# Changing a nanobody against a polyketide cyclase

Target, a polyketide cyclase from Actinomycetes: MRRSEVSTSALGPVPVAEAWERYADPSRWADWAPHLRRVELDGVPAGGSSRLHAGMSGRVHGRLGLAVDFVVDAVDEPARTWSWTVRLVRPVPGPFRLDLHHTLVEVPDDTGTSTVAGLVLRGPAPVVLAYRPVARWALRRLVS

Starting nanobody, numbered sequentially: EVQLVESGGGLVQAGGSLRLSCVASGINANLNHGAWYRQPPGNERDWVATIVLEVRVYADSVKGRFTVSRDNAKNTLYLQMNSLEPEDTATYYCWDLSRKIWGQGTLVTVSS

Co-folded model of the target and the binder:
């Protein structure tokens, strides 16, 4: 079975530390990611929160009736990278996973405050190609 | 151990062009996110340009004259420098943003 790798990125004025907190608090994901409605975290009561960490799992409810289950594979706060694996649950469970690797990079500029959000997607070619523009849209909001 | 080696520096007349290269070598030597800095004689190291994935960002002093690019197959970053001015005289350093390592530098001297 063949898996493809694609990437996308966005540049914006949000300070890198603030952009990182938007990733590190899953309760905030629906605030900036326009394709997401809400996030449920395994082992966290409704209305509670937990900081992103390796081994964290849960379910993301997207728009259009989509939902995925996820597991966070790695978080490196000093390097501002993290990775997670998602699998489709609704409308029907999918046979394959999508792997996502996120990077935030503070880019010096003449004003001193730009951030690049990068994302590498690995998975079945139709899935990664279809998701790439949606992901870019979300990344632009992350850093805006 | 990954090492960065810059090359392509030299003496050039004002208005000329140079292309700098930065080759990453070693085990797992990929160079996905990189930057160029320069240190004029007797001065601090200043940022010049950054490439992260498809995004390229430049210092105002070099916009329109310098272009950063990447060849992933060769683990190489490039800095194309056009319309060089005496103020561009500096030692140019490659910076790996992920590994936070510097290269050894390559000297560029732009004569009047």

All structures here are predicted, and the binding outcomes are computed from them rather than measured.

## 1. Positions 52 and 53

The modeled complex suggests that changing valine 52 to tyrosine and leucine 53 to phenylalanine greatly loosens binding compared with the starting design. In the binder's CDR2 loop, Val52 rests against target Val105 and Val116, and Leu53 against target Ser9 and Gly118. The variant cannot be placed reliably. Adjacent rings may crowd these target strands, but either change could be responsible.

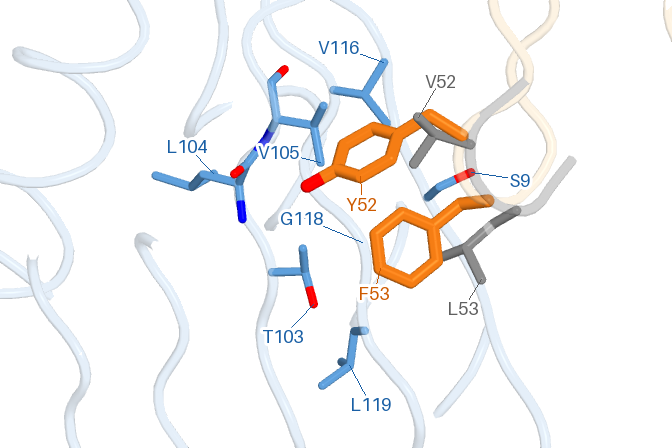
Valine 52 to tyrosine and leucine 53 to phenylalanine, overlaid on the earlier pose near target Ser9 and Val105, with old side chains gray, new ones orange and target residues blue. Each close-up shows one of several predicted models, with close polar atoms joined by dashes; only those that persist from model to model count as bonds in the text.

## 2. Positions 53 and 97

With leucine 53 to tyrosine and leucine 97 to tyrosine, the binder is predicted to outperform the starting design. Tyr53 keeps the leucine's contacts, reaches target Ser7 and hydrogen-bonds to target Thr103. Glycine has no side chain, so target Gly118 plausibly leaves room for a flat ring. In CDR3, Tyr97 settles against target Val105, which the leucine only grazed. Both changes carry forward and share the credit.

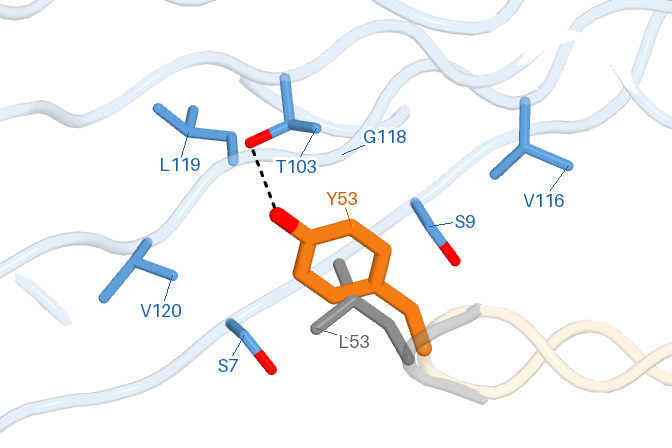
Leucine 53 to tyrosine, beside target Ser7, Ser9, Thr103 and Gly118.

## 3. Positions 53, 55 and 57

Once tyrosine 53 to serine, valine 55 to asparagine and valine 57 to leucine are in the sequence, expected affinity is much lower than for the best design so far. No trustworthy pose emerges. Serine is too short to cover the ring's site, and asparagine brings a polar amide where Val55 met the hydrophobic target residues Leu11 and Val116. Either could be costly, and the effect of Leu57 is hidden.

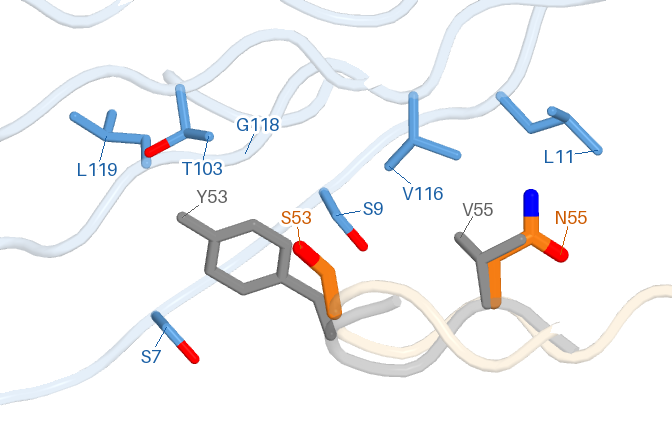
Tyrosine 53 to serine and valine 55 to asparagine, overlaid on the earlier pose near target Ser9, Leu11 and Val116.

## 4. Positions 57 and 97

Valine 57 to leucine with tyrosine 97 to methionine is worth a look, because the pair improves predicted binding. Binder Val57 only skimmed target Leu11 and Pro108, whereas the longer leucine sits against target Leu11 and Val107. Flexible Met97 keeps target Val105 and adds Val107, while binder Glu54 gains a hydrogen bond to the backbone of target Ser9. Fuller hydrophobic coverage may explain the gain, and both changes are kept.

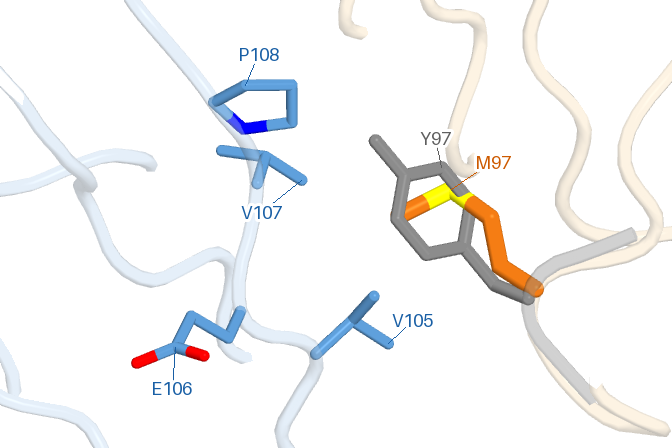
Tyrosine 97 to methionine, beside target Val105 and Val107.

## 5. Positions 53, 55 and 58

After tyrosine 53 to lysine, valine 55 to isoleucine and tyrosine 58 to asparagine, the binder is predicted to hold on far more loosely than the best design so far. Its placement is too uncertain to show new contacts. Tyr58 hardly met target Asp110, and isoleucine is a modest enlargement of valine. Lysine is therefore the likeliest suspect, since it brings charge to the uncharged patch around target Gly118.

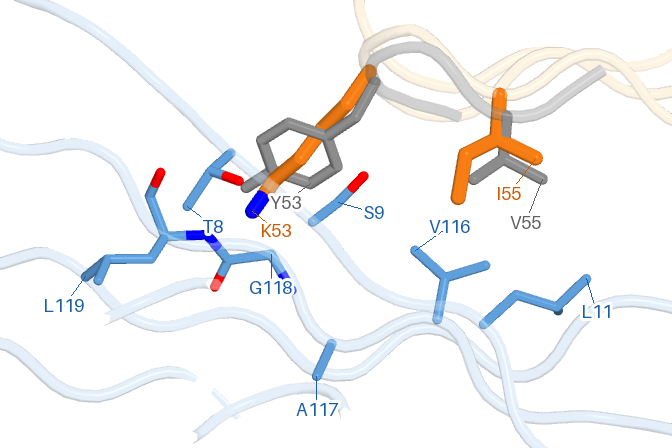
Tyrosine 53 to lysine and valine 55 to isoleucine, overlaid on the earlier pose near target Leu11, Val116 and Gly118.

## 6. Positions 33 and 53

Per the model, binding after histidine 33 to aspartate and tyrosine 53 to leucine moves sharply downward. In CDR1, His33 leaned on target Val105, but the short, charged aspartate finds no lasting partner. Leu53 only brushes the ring's site and cannot hydrogen-bond to target Thr103. Binder Glu54 also loses its hydrogen bonds to target Ser9. Contacts gained by binder Trp47 and Val52 apparently do not compensate.

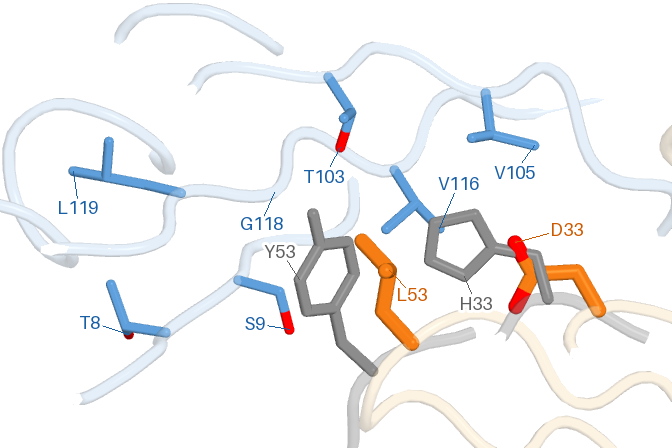
Tyrosine 53 to leucine and histidine 33 to aspartate, near target Ser9, Thr103 and Val105.

## 7. Positions 53 and 58

The modeled complex suggests that tyrosine 53 to glutamine with tyrosine 58 to phenylalanine greatly loosens binding. Binder position 58 just grazes target Asp110 with either ring. Gln53, however, makes only faint contact with target Ser9, Thr103 and Gly118, and the hydrogen bond to Thr103 disappears. A flexible polar side chain seems a poor substitute for a broad aromatic face.

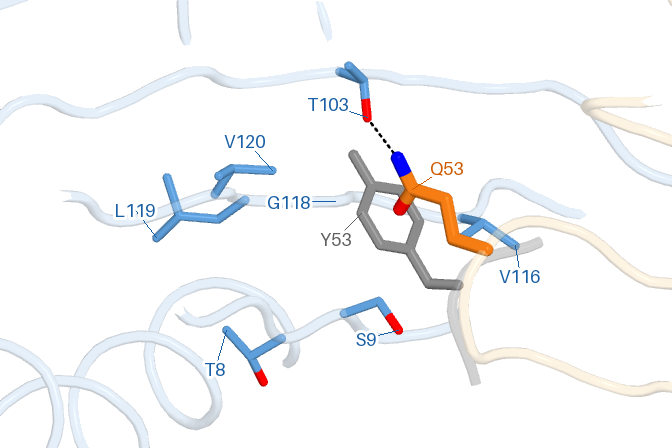
Tyrosine 53 to glutamine, near target Ser9, Thr103 and Gly118.

## 8. Positions 53 and 58

With tyrosine 53 to lysine and tyrosine 58 to aspartate, the binder is predicted to fall far short of the best design so far. The model finds no dependable pose. Lysine again removes the ring from target Ser7, Ser9 and Gly118, while binder Asp58 might be repelled by nearby target Asp110. These effects cannot be separated.

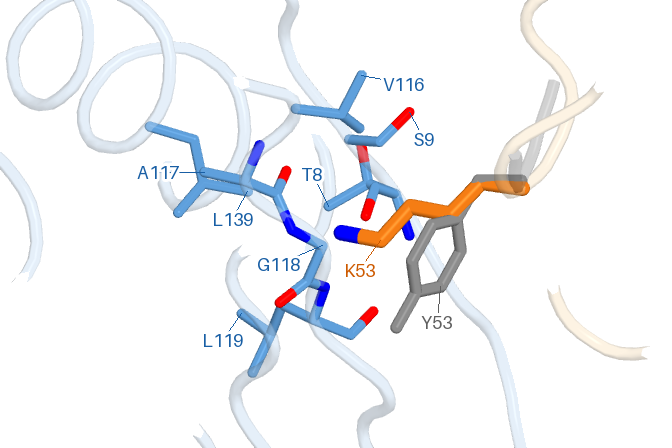
Tyrosine 53 to lysine, overlaid on the earlier pose near target Ser9 and Gly118.

## 9. Positions 33 and 54

Once histidine 33 to tyrosine and glutamate 54 to proline are in place, expected affinity is much lower. Binder Tyr33 trades target Val105 for Thr103 and Gly118, hydrogen-bonding to Thr103. Pro54 touches target Thr8, Ser9 and Arg136 but gives up glutamate's hydrogen bonds to Ser9.

The binder's backbone at 52 and 53 now bonds to target Ser9, yet binder Thr50, Val52 and Tyr53 lose their respective contacts with target Val107, Val105 and Ser7. The loop may have shifted, losing more than it gains.

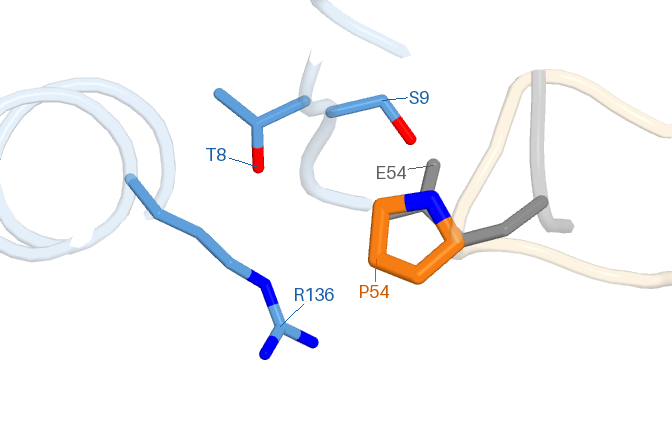
Glutamate 54 to proline, beside target Thr8, Ser9 and Arg136.

## 10. Positions 33 and 59

Histidine 33 to leucine with alanine 59 to arginine is worth a look, because the pair impairs predicted binding. Binder Leu33 keeps target Val105 and adds Thr103. Arg59 could in principle form a salt bridge with target Asp110, but it stays as peripheral as the alanine. Binder Tyr53 gains target Val120 while binder Val52 loses target Val105. These mixed contacts do not clearly explain the decline.

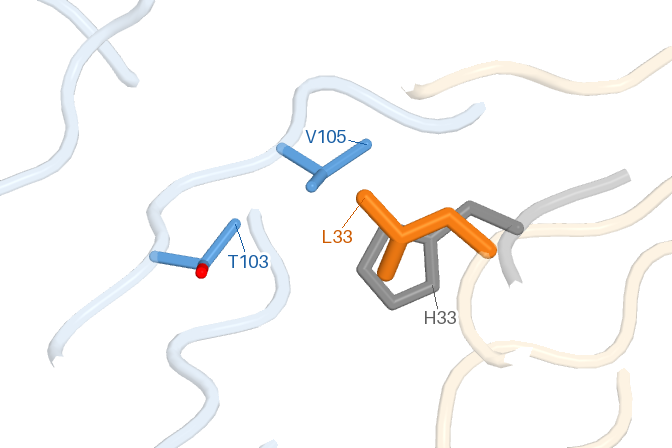
Histidine 33 to leucine, beside target Thr103 and Val105.

## 11. Positions 53 and 97

After tyrosine 53 to phenylalanine and methionine 97 to tyrosine, the binder is predicted to grip far more tightly than the best design so far. Phe53 covers target Ser7, Ser9, Thr103 and Gly118 without a hydrogen bond, suggesting that the ring matters more than the hydroxyl. Tyr97 keeps target Val105 but lets go of Val107. The contacts do not account for so large a gain.

Both changes carry forward. Since Phe53 is accommodated here, Tyr52 becomes the likelier problem in the first variant.

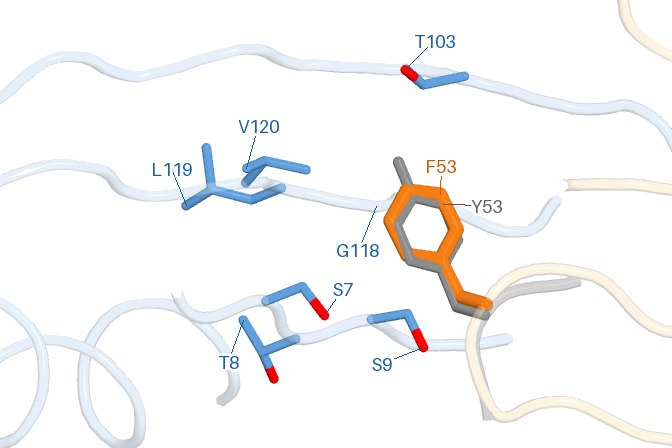
Tyrosine 53 to phenylalanine, beside target Ser7, Ser9, Thr103 and Gly118.

## 12. Positions 31, 33 and 53

Per the model, binding after leucine 31 to glycine, histidine 33 to phenylalanine and phenylalanine 53 to tyrosine drops steeply. Binder position 31 stays clear of the target either way. Phe33 rests on target Thr103 and Val105, and Tyr53 exchanges target Thr103 for Val120. Little contact is lost, so the cause is unclear, though glycine might make CDR1 too flexible.

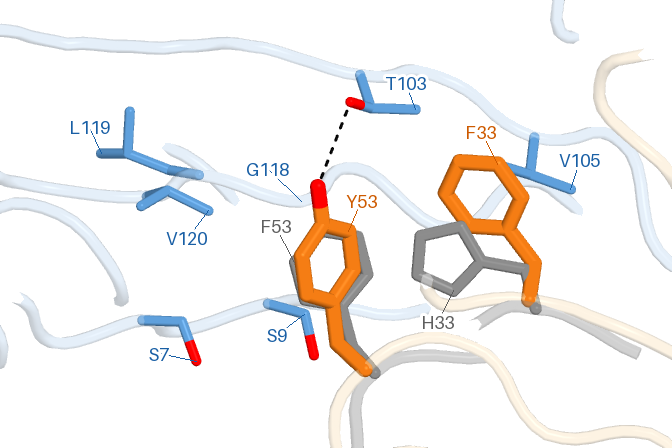
Phenylalanine 53 to tyrosine and histidine 33 to phenylalanine, near target Thr103, Val105 and Val120.

## 13. Positions 34 and 53

The modeled complex suggests that glycine 34 to serine with phenylalanine 53 to tyrosine greatly loosens binding. Binder position 34 has no persistent target partner before or after. Tyr53 hydrogen-bonds to target Thr103, and binder His33 and Tyr97 both gain contacts, so the interface offers no explanation. Serine might disturb the nanobody's own structure, but its effect is not isolated.

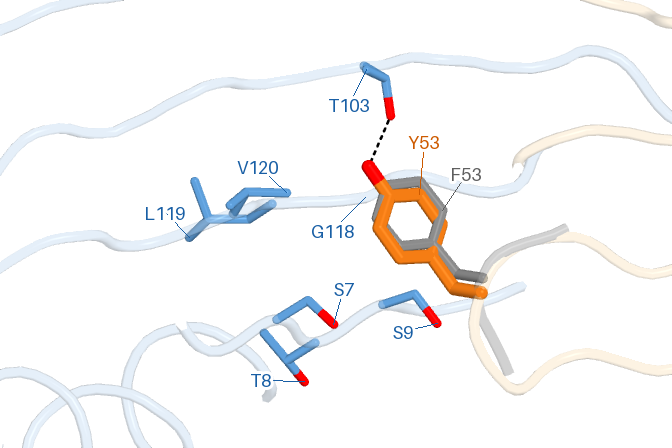
Phenylalanine 53 to tyrosine, beside target Ser7, Ser9, Thr103 and Gly118.

## 14. Positions 53 and 97

With phenylalanine 53 to lysine and tyrosine 97 to arginine, the binder is predicted to do far worse than the best design so far. No convincing complex forms in the model. The lost rings lay over target Gly118 and Val105 respectively. Their charged replacements would probably have to shed water there, with little in return.

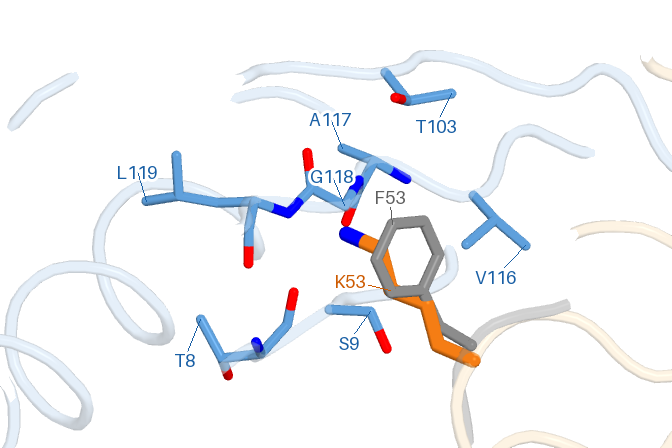
Phenylalanine 53 to lysine, overlaid on the earlier pose near target Ser9, Thr103 and Gly118.

## 15. Positions 53, 55 and 98

Once phenylalanine 53 to tyrosine, valine 55 to threonine and serine 98 to leucine are in the sequence, expected affinity is higher. Threonine resembles valine in shape but carries a hydroxyl. Binder Thr55 keeps target Val116, gives up Leu11, and hydrogen-bonds to Ser9 through both side chain and backbone. Leu98 reaches target Thr81 and Thr103, where serine had no stable contact.

Binder Tyr53 trades target Thr103 for Val120, and binder His33 now hydrogen-bonds to Thr103, although binder Leu57 loses target Val107. All three changes are kept. Because restoring Tyr53 accompanied losses in variants 12 and 13, Thr55 and Leu98 are the likelier contributors.

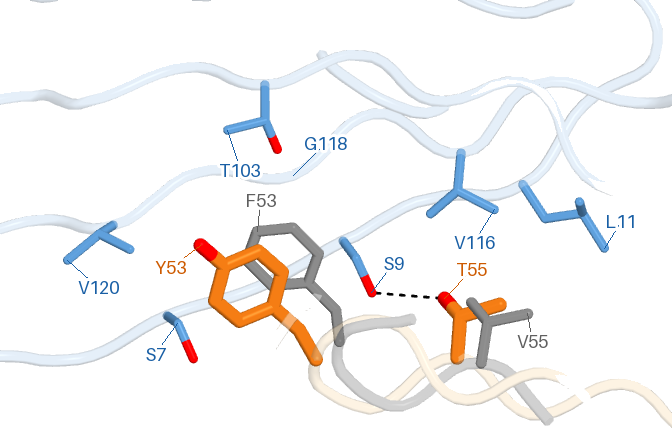
Phenylalanine 53 to tyrosine and valine 55 to threonine, near target Ser9, Val116 and Val120.

## 16. Positions 53 and 54

Tyrosine 53 to serine with glutamate 54 to proline is worth a look, because the pair severely impairs predicted binding. Binder Ser53 only skims target Ser7, Thr8 and Ser9, leaving Gly118 and Val120 behind. Pro54 still touches target Thr8 and Ser9 but cannot reproduce glutamate's hydrogen bonds to them. Binder Leu57 regains target Val107 while binder Tyr97 loses target Pro108. Losing the ring and its neighboring polar anchor together probably explains the drop.

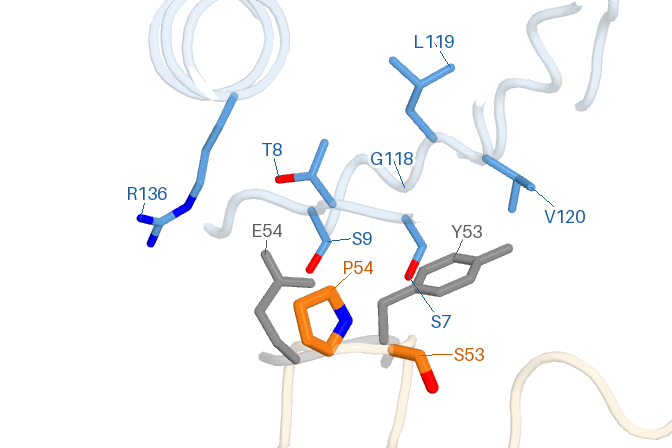
Tyrosine 53 to serine and glutamate 54 to proline, near target Thr8, Ser9 and Gly118.

## The resulting design

The best design overall is variant 15: EVQLVESGGGLVQAGGSLRLSCVASGINANLNHGAWYRQPPGNERDWVATIVYETRLYADSVKGRFTVSRDNAKNTLYLQMNSLEPEDTATYYCWDYLRKIWGQGTLVTVSS

It differs from the start at Tyr53, Thr55, Leu57, Tyr97 and Leu98. Its interface is modeled with confidence, and its predicted binding is far stronger than the starting design's.

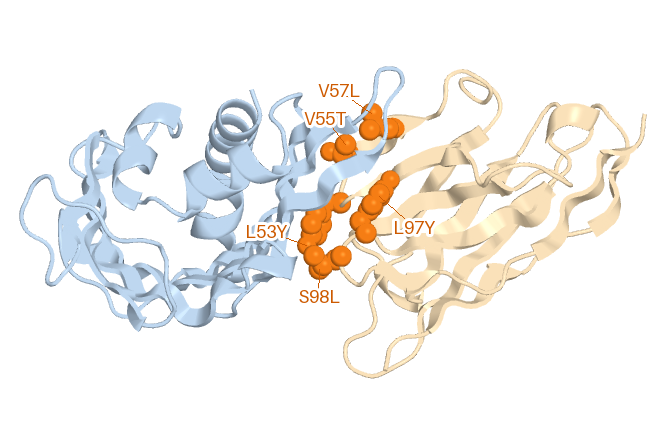
The whole final complex, with the target pale blue, the binder pale orange and side chains that differ from the start as orange spheres.

## What this target wants from a binder

The predictions favor covering the target's largely uncharged strands, chiefly with CDR2. Binder position 53 suits phenylalanine or tyrosine over target Ser7, Ser9 and Gly118. Beside it, binder Glu54 and Thr55 supply hydrogen bonds around target Thr8 and Ser9.

The hydrophobic stretch of target Leu11, Val105, Val107 and Val116 favors compact side chains such as binder Thr50, Val52 and Leu57, with tyrosine or methionine at 97. Binder Leu98 and His33 attend to target Thr103, and framework Trp47 rests against target Pro108 and Asp109.

The predictions disfavor small, charged or flexible polar residues at binder position 53, proline at 54, and probably a bulky ring at 52 or a charge at 97. Every variant replacing binder His33 also fares worse, and changes at 58 and 59 gain no firm contact with target Asp110. Since each variant combines changes, these preferences are inferences from the overall pattern.